Fitting a nanobody to a bacterial DNA-binding protein

This site on the single-stranded DNA-binding protein of Bifidobacterium pseudolongum poses a problem of mixed chemistry. Aromatic and aliphatic side chains on its strands lie near arginines and a helical stretch bearing glutamines, so a binder must bury greasy surface without stranding polar groups. The structures and outcomes here are all computed, with no affinity measurement behind them.

Target: MAVMDNKERKVWLSGTLSEDAIVTAGYGGRKTLRLVIKPHGADQAVEAVSHHMAMAQQVELCRPRIGNDVMLYGSIRRDDDTGKVFIDPRVIAFDAICADGDGA

Starting nanobody: EVQLVESGGGVVQPGGSLRLSCAASGSISSSDAFAWYRQAPGKQRELVALIAGDGAIYSADSVKGRFTISRVNAKDTVYLQMNSLRPEDTALYYCYMQEDSEDPGRFYWGQGTLVTVSS

This is the structural model for those sequences.
């Protein structure tokens, strides 16, 4: 008898940024990354939000802007306060603008 | 420190096939993500395909069904199988690696391998 696993649901999202990417600093130096993406073939934009420091730092280095292509891989989540659905990204890939991140 | 070295580029006729290889060396984790980008003359570098650490694969619409990214398990080599090549696929192809974002993540680029599709 197979048992249904409760695996974290992850999705690919590709689209274009509807706004310049935003990294904000909060209390205690915590950074929040926010992206607004219009998925290819969709009518409405979707938010991606991450509180992960490394993700925010990569975006700060890449400085992606409105109109840039972006691809995300991550989990679909719902904000308990607003009911809005957003992506919690695990992988972010931007077109061409991150060329100088050599890992030094 | 990570180095990425691409190989397999060359000149091929429309409709032909090529397989690109990316050999990664250094501190590589199975959770790292790899991608292929390309840059055609006069254009910005664009994402072609990506493979996440858990094996999930993304391909750009322009190459979907024709190009396949793959990674050999427990090896530090990533491939891009390119079939049904078109002149529009002519570009310098770059390997890209993104470290898992658990810590200050880094990303790395290879030097590129040239693919020319012409009759």
């Amino acid at each position: 008898m197979a048992v249904m696993d409760n695996k974290e649901r992850k999705v690919w999202l590709s689209g274009t940024l509807s706004e310049d990417a935003i990294v904000t600093a909060g209390y205690g130096g915590r950074k929040t990354l926010r992206l607004v993406i219009k998925p290819h073939g969709a009518d409405q934009a979707v938010e991606a939000v991450s509180h992960h420091m490394a993700m925010a730092q990569q975006v700060e280095l890449c400085r992606p802007r409105i109109g840039n292509d972006v691809m995300l891989y991550g989990s679909i989540r719902r904000d308990d306060d607003t009911g809005k659905v957003f992506i919690d990204p695990r992988v972010i890939a931007f077109d061409a603008i991150c060329a100088d991140g050599d890992g030094a | 420190e990570v180095q990425l070295v691409e190989s397999g580029g060359g000149v091929v006729q429309p409709g032909g096939s090529l397989r690109l290889s990316c050999a990664a060396s250094g501190s590589i984790s199975s959770s790292d993500a790899f991608a292929w980008y390309r840059q055609a003359p006069g254009k910005q570098r664009e994402l072609v395909a990506l493979i996440a650490g858990d094996g999930a694969i993304y391909s750009a619409d322009s190459v979907k069904g024709r190009f396949t990214i793959s990674r050999v398990n427990a090896k530090d080599t990533v491939y891009l199988q390119m079939n049904s090549l078109r002149p529009e696929d002519t570009a310098l192809y770059y390997c890209y690696m993104q470290e898992d974002s658990e810590d200050p993540g880094r990303f790395y680029w290879g030097q590129g391998t040239l693919v020319t599709v012409s009759s």

Numbering runs sequentially along each chain, without an antibody scheme. Every mutation is in the nanobody, whose binding loops are CDR1, CDR2 and CDR3. Each variant is made from and compared with the incumbent, the best design so far.

Problem: What do aspartate 54 to tryptophan and tyrosine 58 to phenylalanine do to the predicted strength of the complex?

Solution: They weaken it. In the incumbent's CDR2, Asp54 hydrogen-bonds to target Tyr73, and Tyr58 rests against target Trp12 and Met71. The variant has no reliable pose. Losing the hydrogen bond may matter, but the mutations cannot be judged separately.

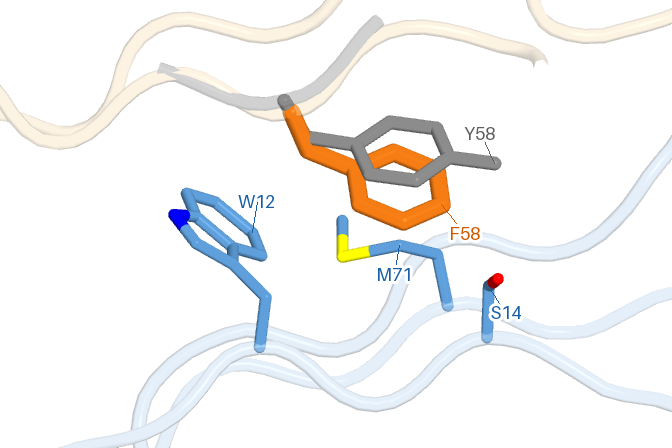
Tyrosine 58 to phenylalanine, overlaid on the earlier pose, with the old side chain gray, the new one orange, and target Trp12, Ser14 and Met71 blue. Throughout, dashed lines are the polar contacts of just the one model drawn; the discussion ignores those that don't recur across predictions.

Problem: If alanine 33 became isoleucine, would you predict a stronger or weaker binder?

Solution: Weaker. Ala33 in CDR1 touches target Val91, and with isoleucine the binder cannot be placed confidently. A branched side chain may overfill a space suited to a methyl group.

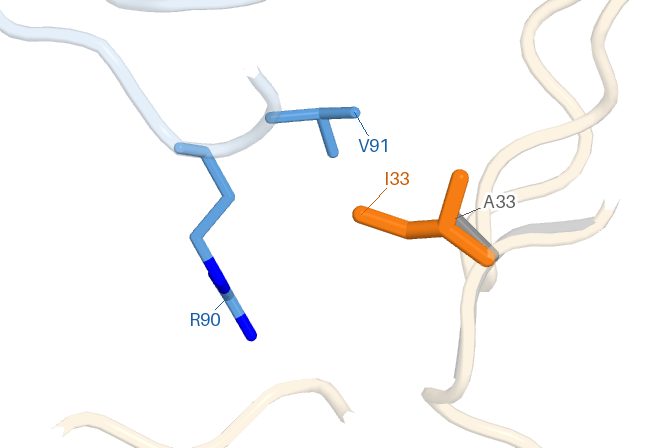
Alanine 33 to isoleucine, overlaid on the earlier pose, beside target Arg90 and Val91.

Problem: Would phenylalanine 107 to asparagine likely compromise the binder's predicted hold?

Solution: Yes, it likely would. Phe107 in CDR3 lies against target Leu61 and Gly101, whereas the variant's pose is uncertain. A small polar amide probably replaces that broad hydrophobic contact poorly.

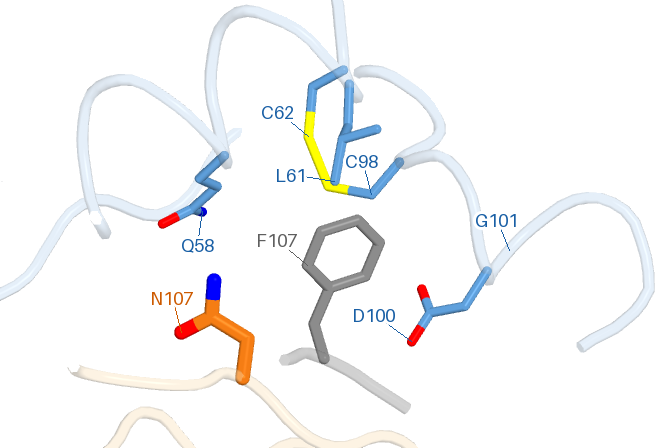
Phenylalanine 107 to asparagine near target Gln58, Leu61 and Gly101.

Problem: Are leucine 50 to arginine, alanine 56 to tyrosine and phenylalanine 107 to tyrosine together likely to strengthen modelled binding?

Solution: No, they probably weaken it greatly. Leu50 in CDR2 sits among target Trp12, Met71 and Val91, Ala56 meets target Trp12 and Tyr73, and Phe107 covers target Leu61. No dependable pose remains. Burying arginine's charge is one plausible cause among several.

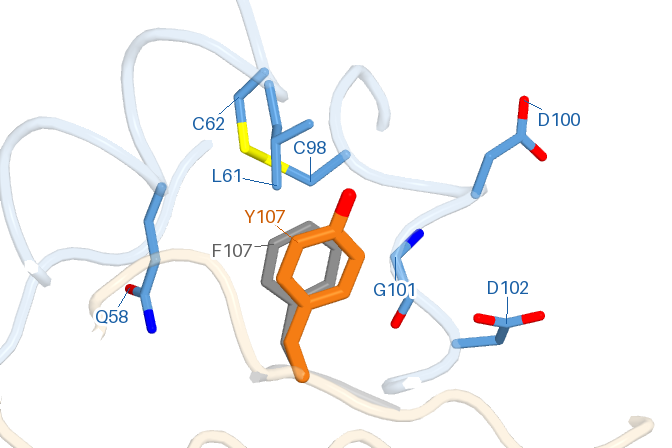
Phenylalanine 107 to tyrosine, overlaid on the earlier pose, near target Gln58, Leu61 and Gly101.

Problem: Any predicted binding penalty from alanine 33 to leucine?

Solution: Yes, a penalty. The alanine's contact with target Val91 again gives way to an unresolved pose. Since leucine and isoleucine branch differently and both lose, size is the likelier obstacle.

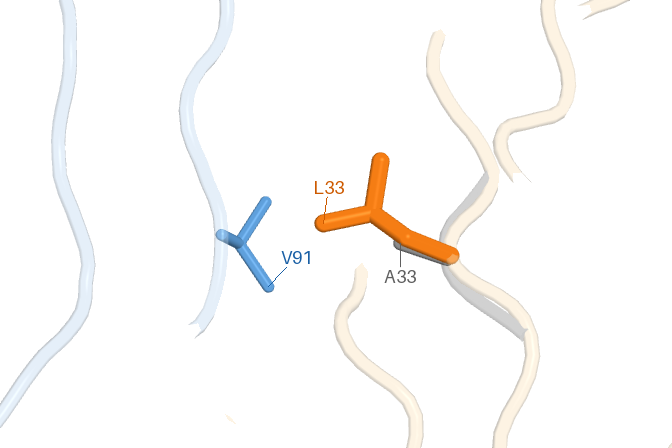
Alanine 33 to leucine, overlaid on the earlier pose, beside target Val91.

Problem: What does alanine 56 to tyrosine alone do to the complex's predicted strength?

Solution: It weakens it. Alanine tucks against target Trp12 and Tyr73, while tyrosine leaves the binder's placement in doubt. Those target rings may leave no room for another.

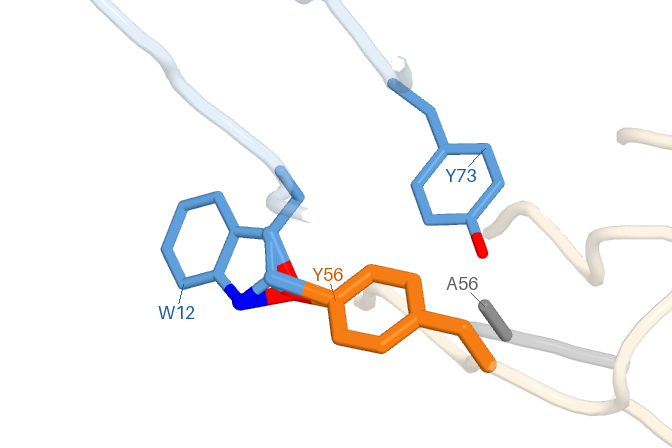
Alanine 56 to tyrosine beside target Trp12 and Tyr73.

Problem: With tyrosine 58 to arginine and aspartate 100 to glutamine, would you predict a stronger or weaker binder?

Solution: Neither; it is comparable. Binder Arg58 keeps the contacts with target Trp12 and Met71 and hydrogen-bonds to target Ser14, while binder Leu47 and Leu50 reach target Ala93. In CDR3, Asp100's salt bridge to target Arg90 is lost, and glutamine only grazes that area. Gains and losses may cancel.

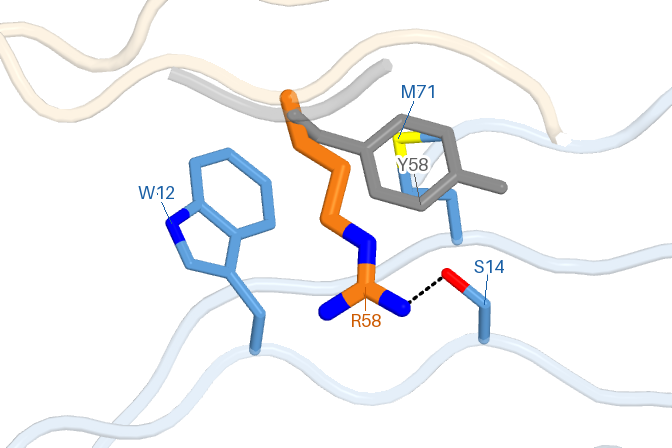
Tyrosine 58 to arginine with target Trp12, Ser14 and Met71.

Problem: Would alanine 56 to serine, aspartate 100 to tyrosine and proline 104 to aspartate likely compromise the predicted hold?

Solution: Unlikely; the hold probably tightens, and this variant becomes the incumbent. Ser56 keeps alanine's contacts and adds a hydrogen bond to target Trp12. Tyr100 trades the salt bridge for packing against target His52 and Arg90. Position 104 in CDR3 merely brushes the target, at Ala54 before and Met53 after. The small hydroxyl and the broad ring may both help, but neither is tested alone.

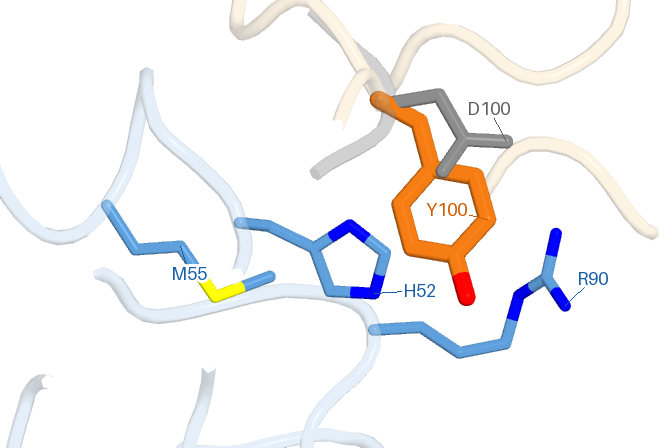
Aspartate 100 to tyrosine, with the old binder overlaid on the new pose, near target His52, Met55 and Arg90.

Problem: Is leucine 50 to aspartate likely to strengthen modelled binding?

Solution: No, it probably weakens it severely. Leucine nestles against target Trp12 and Val91, and aspartate yields no credible pose. Together with the arginine variant, this suggests a hydrophobic patch that resists either charge.

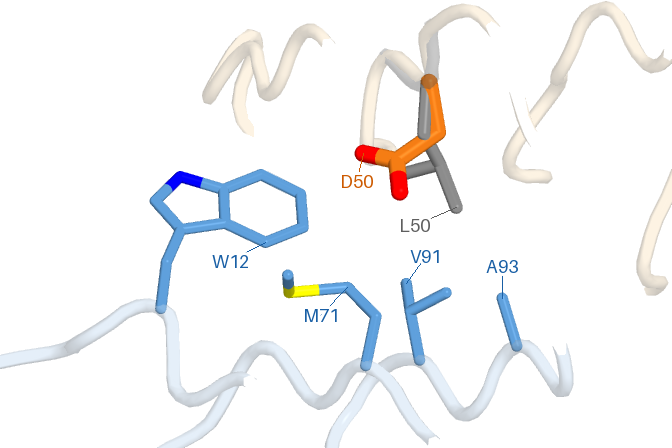
Leucine 50 to aspartate, overlaid on the earlier pose, among target Trp12, Met71, Val91 and Ala93.

Problem: Any predicted binding penalty from tyrosine 58 to alanine?

Solution: None; it is a bonus, and the mutation joins the incumbent. Alanine still touches target Trp12 but gives up Met71. Binder Leu50 moves from target Val91 to Met71 and Ala93, and binder Leu47 also reaches Ala93. Removing the ring may let these leucines settle closer.

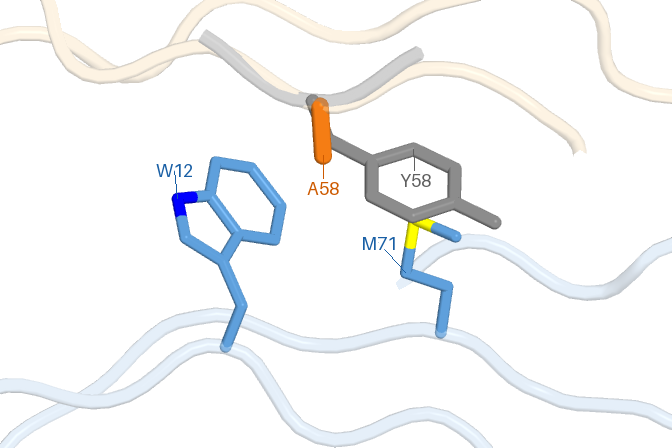
Tyrosine 58 to alanine beside target Trp12 and Met71.

Problem: What do aspartate 54 to glycine, serine 56 to proline and tyrosine 100 to phenylalanine do to the complex's predicted strength?

Solution: They weaken it greatly. Gly54 loses target Tyr73, Pro56 keeps its packing but cannot hydrogen-bond to target Trp12, and Phe100 retains target His52 and Arg90 but not Met55. Binder Tyr37 and Gly105 also lose contacts, though Leu50 and Ala52 gain some. The missing CDR2 hydrogen bonds are plausible contributors.

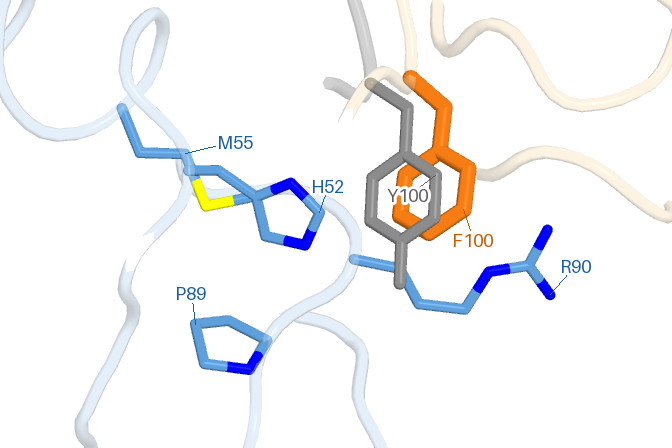
Tyrosine 100 to phenylalanine near target His52, Met55 and Arg90.

Problem: If phenylalanine 107 became glutamine, would you predict a stronger or weaker binder?

Solution: Weaker. The ring now spans target Gln57, Gln58 and Leu61, whereas glutamine only skims Gln58. Binder Tyr96, Ser101 and Gly105 lose hydrogen bonds too, suggesting that the ring steadies CDR3 against the helical stretch.

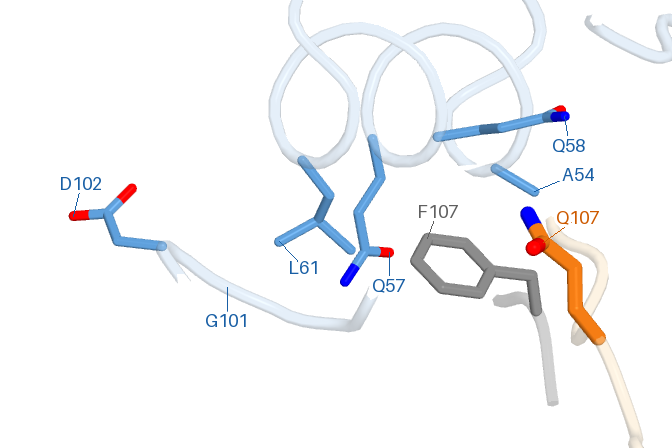
Phenylalanine 107 to glutamine near target Gln57, Gln58 and Leu61.

Problem: Would aspartate 54 to tyrosine likely compromise the predicted hold?

Solution: Yes, and badly. Aspartate hydrogen-bonds to target Tyr73, while the variant has no trustworthy pose. A compact acceptor seems to suit this spot, which would also fit the losses in the tryptophan and glycine variants.

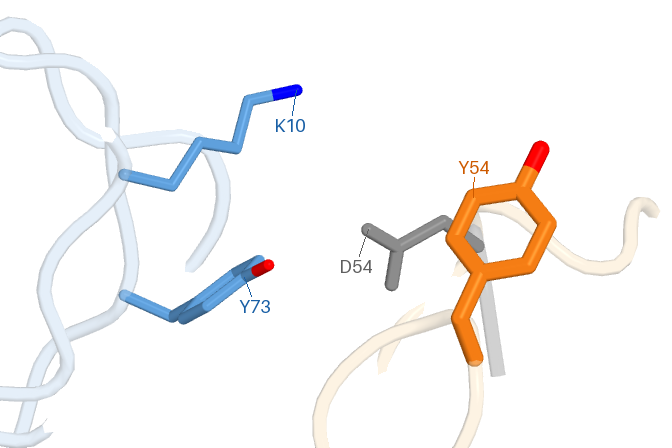
Aspartate 54 to tyrosine near target Lys10 and Tyr73.

Problem: Is isoleucine 57 to valine likely to strengthen modelled binding?

Solution: No, it is probably neutral, and isoleucine stays. This CDR2 residue hydrogen-bonds to target Trp12 through its backbone in both designs, so trimming the side chain presumably matters little.

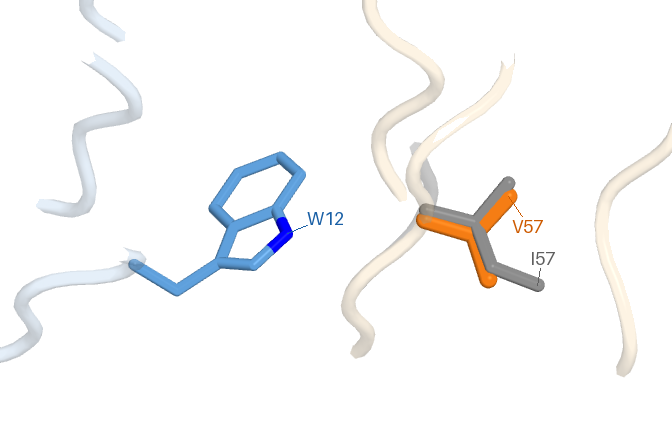
Isoleucine 57 to valine beside target Trp12.

Problem: Any predicted binding penalty from phenylalanine 34 to methionine with alanine 52 to threonine?

Solution: None; they bring a bonus and make a new incumbent. Position 34 in CDR1 has no lasting target contact either way. In CDR2, Ala52 touches only target Tyr73, while threonine also reaches Trp12 and Val91. The pose shifts: binder Leu50 regains target Val91 and binder Tyr100 adds contact with target Ala54 and a hydrogen bond to Gln58, while framework residues Gln44, Arg45 and Leu47 lose contacts. Threonine may fill a small gap, though methionine could act indirectly.

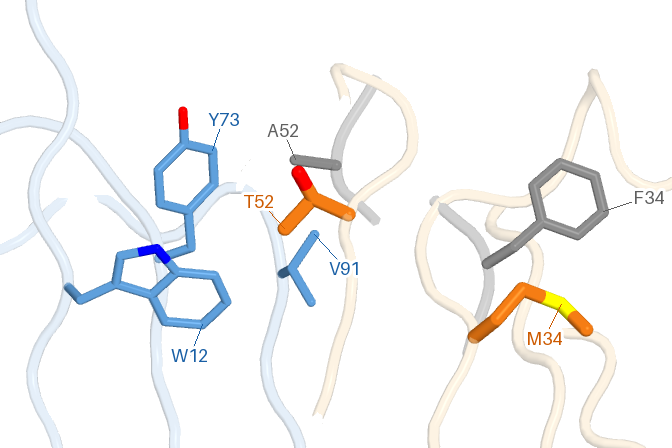
Alanine 52 to threonine and phenylalanine 34 to methionine, with target Trp12, Tyr73 and Val91.

Problem: What do tyrosine 96 to histidine and tyrosine 100 to arginine do to the complex's predicted strength?

Solution: They weaken it sharply. Position 96 in CDR3 goes from glancing contact to nothing steady. Tyr100 lies along target Ala54, Met55 and Gln58 and hydrogen-bonds to Gln58 and the Ile92 backbone; arginine instead brings positive charge close to target Arg90. Repulsion may explain why the pose shifts and binder Tyr37, Ile57 and Gln98 lose hydrogen bonds.

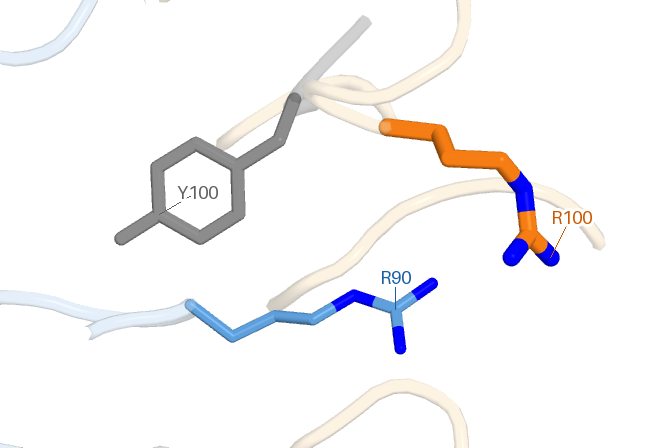
Tyrosine 100 to arginine, with the old binder overlaid on the new pose, near target Arg90.

Problem: With tyrosine 100 to leucine and phenylalanine 107 to leucine, would you predict a stronger or weaker binder?

Solution: Much weaker. Leu100 touches target Met55 and Arg90 but lacks tyrosine's hydrogen bonds. Leu107 keeps target Gln58 but loses Leu61 and Cys98. Binder Ile57 and Gln98 shed hydrogen bonds as well. Hydrophobicity alone seems insufficient at one or both positions.

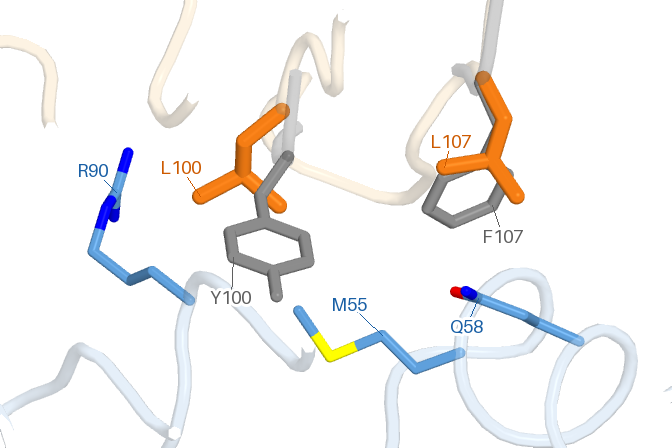
Tyrosine 100 and phenylalanine 107 to leucine, with the old binder overlaid on the new pose, near target Met55, Gln58 and Arg90.

Problem: Would serine 56 to arginine and arginine 106 to threonine likely compromise the predicted hold?

Solution: Yes, severely. Ser56 fits against target Trp12 and Tyr73 and hydrogen-bonds to the former, while Arg106 in CDR3 has no persistent contact. The variant's pose is unreliable. Crowding at 56 would echo the tyrosine result, though Arg106 might support its loop.

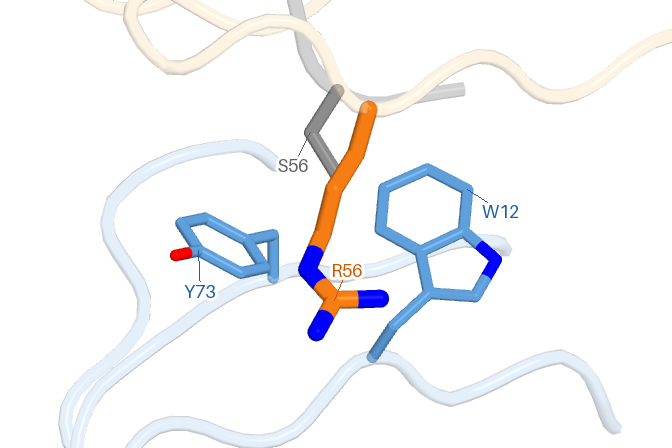
Serine 56 to arginine beside target Trp12 and Tyr73.

Problem: Are threonine 52 to phenylalanine and phenylalanine 107 to leucine likely to strengthen modelled binding?

Solution: No, they probably weaken it greatly. Thr52 sits among target Trp12, Tyr73 and Val91, and Phe107 covers target Gln58, Leu61 and Cys98. No convincing pose survives. The variant may overfill one spot, underfill the other, or both.

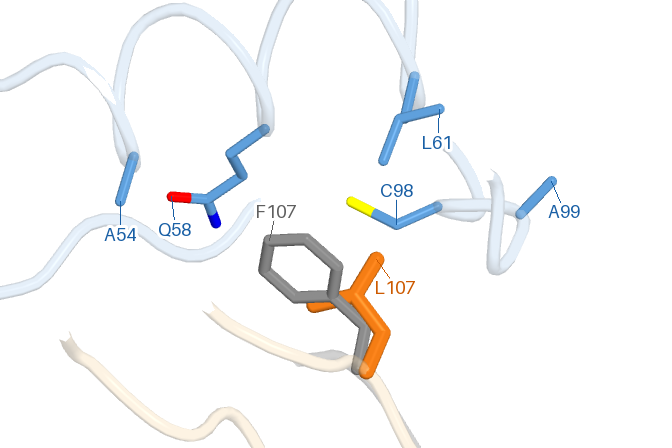
Phenylalanine 107 to leucine, overlaid on the earlier pose, near target Gln58, Leu61 and Cys98.

The best design is the last incumbent, which carries Met34, Thr52, Ser56, Ala58, Tyr100 and Asp104. It is predicted to bind far better than the start, with a confidently modelled interface.

Final nanobody: EVQLVESGGGVVQPGGSLRLSCAASGSISSSDAMAWYRQAPGKQRELVALITGDGSIASADSVKGRFTISRVNAKDTVYLQMNSLRPEDTALYYCYMQEYSEDDGRFYWGQGTLVTVSS

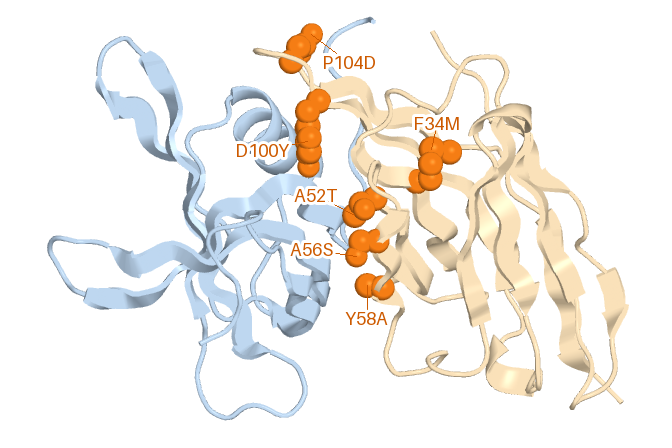
The whole final complex, with the target pale blue, the binder pale orange and the side chains that differ from the start as orange spheres.

Against the target's strand residues Trp12, Met71, Tyr73 and Val91, the predictions favor a close, compact CDR2: hydrophobic leucine at 50, modest threonine at 52, aspartate at 54 to hydrogen-bond with Tyr73, small polar serine at 56 and alanine at 58. Threonine and serine enter only alongside other mutations, so their individual value is less certain.

Against the target's helical stretch, they favor aromatic rings in CDR3: tyrosine at 100, which both packs and hydrogen-bonds, and phenylalanine at 107 over target Leu61. Around these, binder Gln98 and Asp104 hydrogen-bond to target Gln58 and Gln57 respectively, and binder Asp103 pairs with target Arg30. Framework residues Tyr37, Arg45, Leu47 and Trp109 cover target Ala93, Phe94 and Ile97.

The predictions argue against bulk at binder positions 33, 54 and 56, charge at 50 and polar amides at 107. On the weaker evidence of combined mutations, they also disfavor a ring at 52 and a positive charge at 100, next to target Arg90.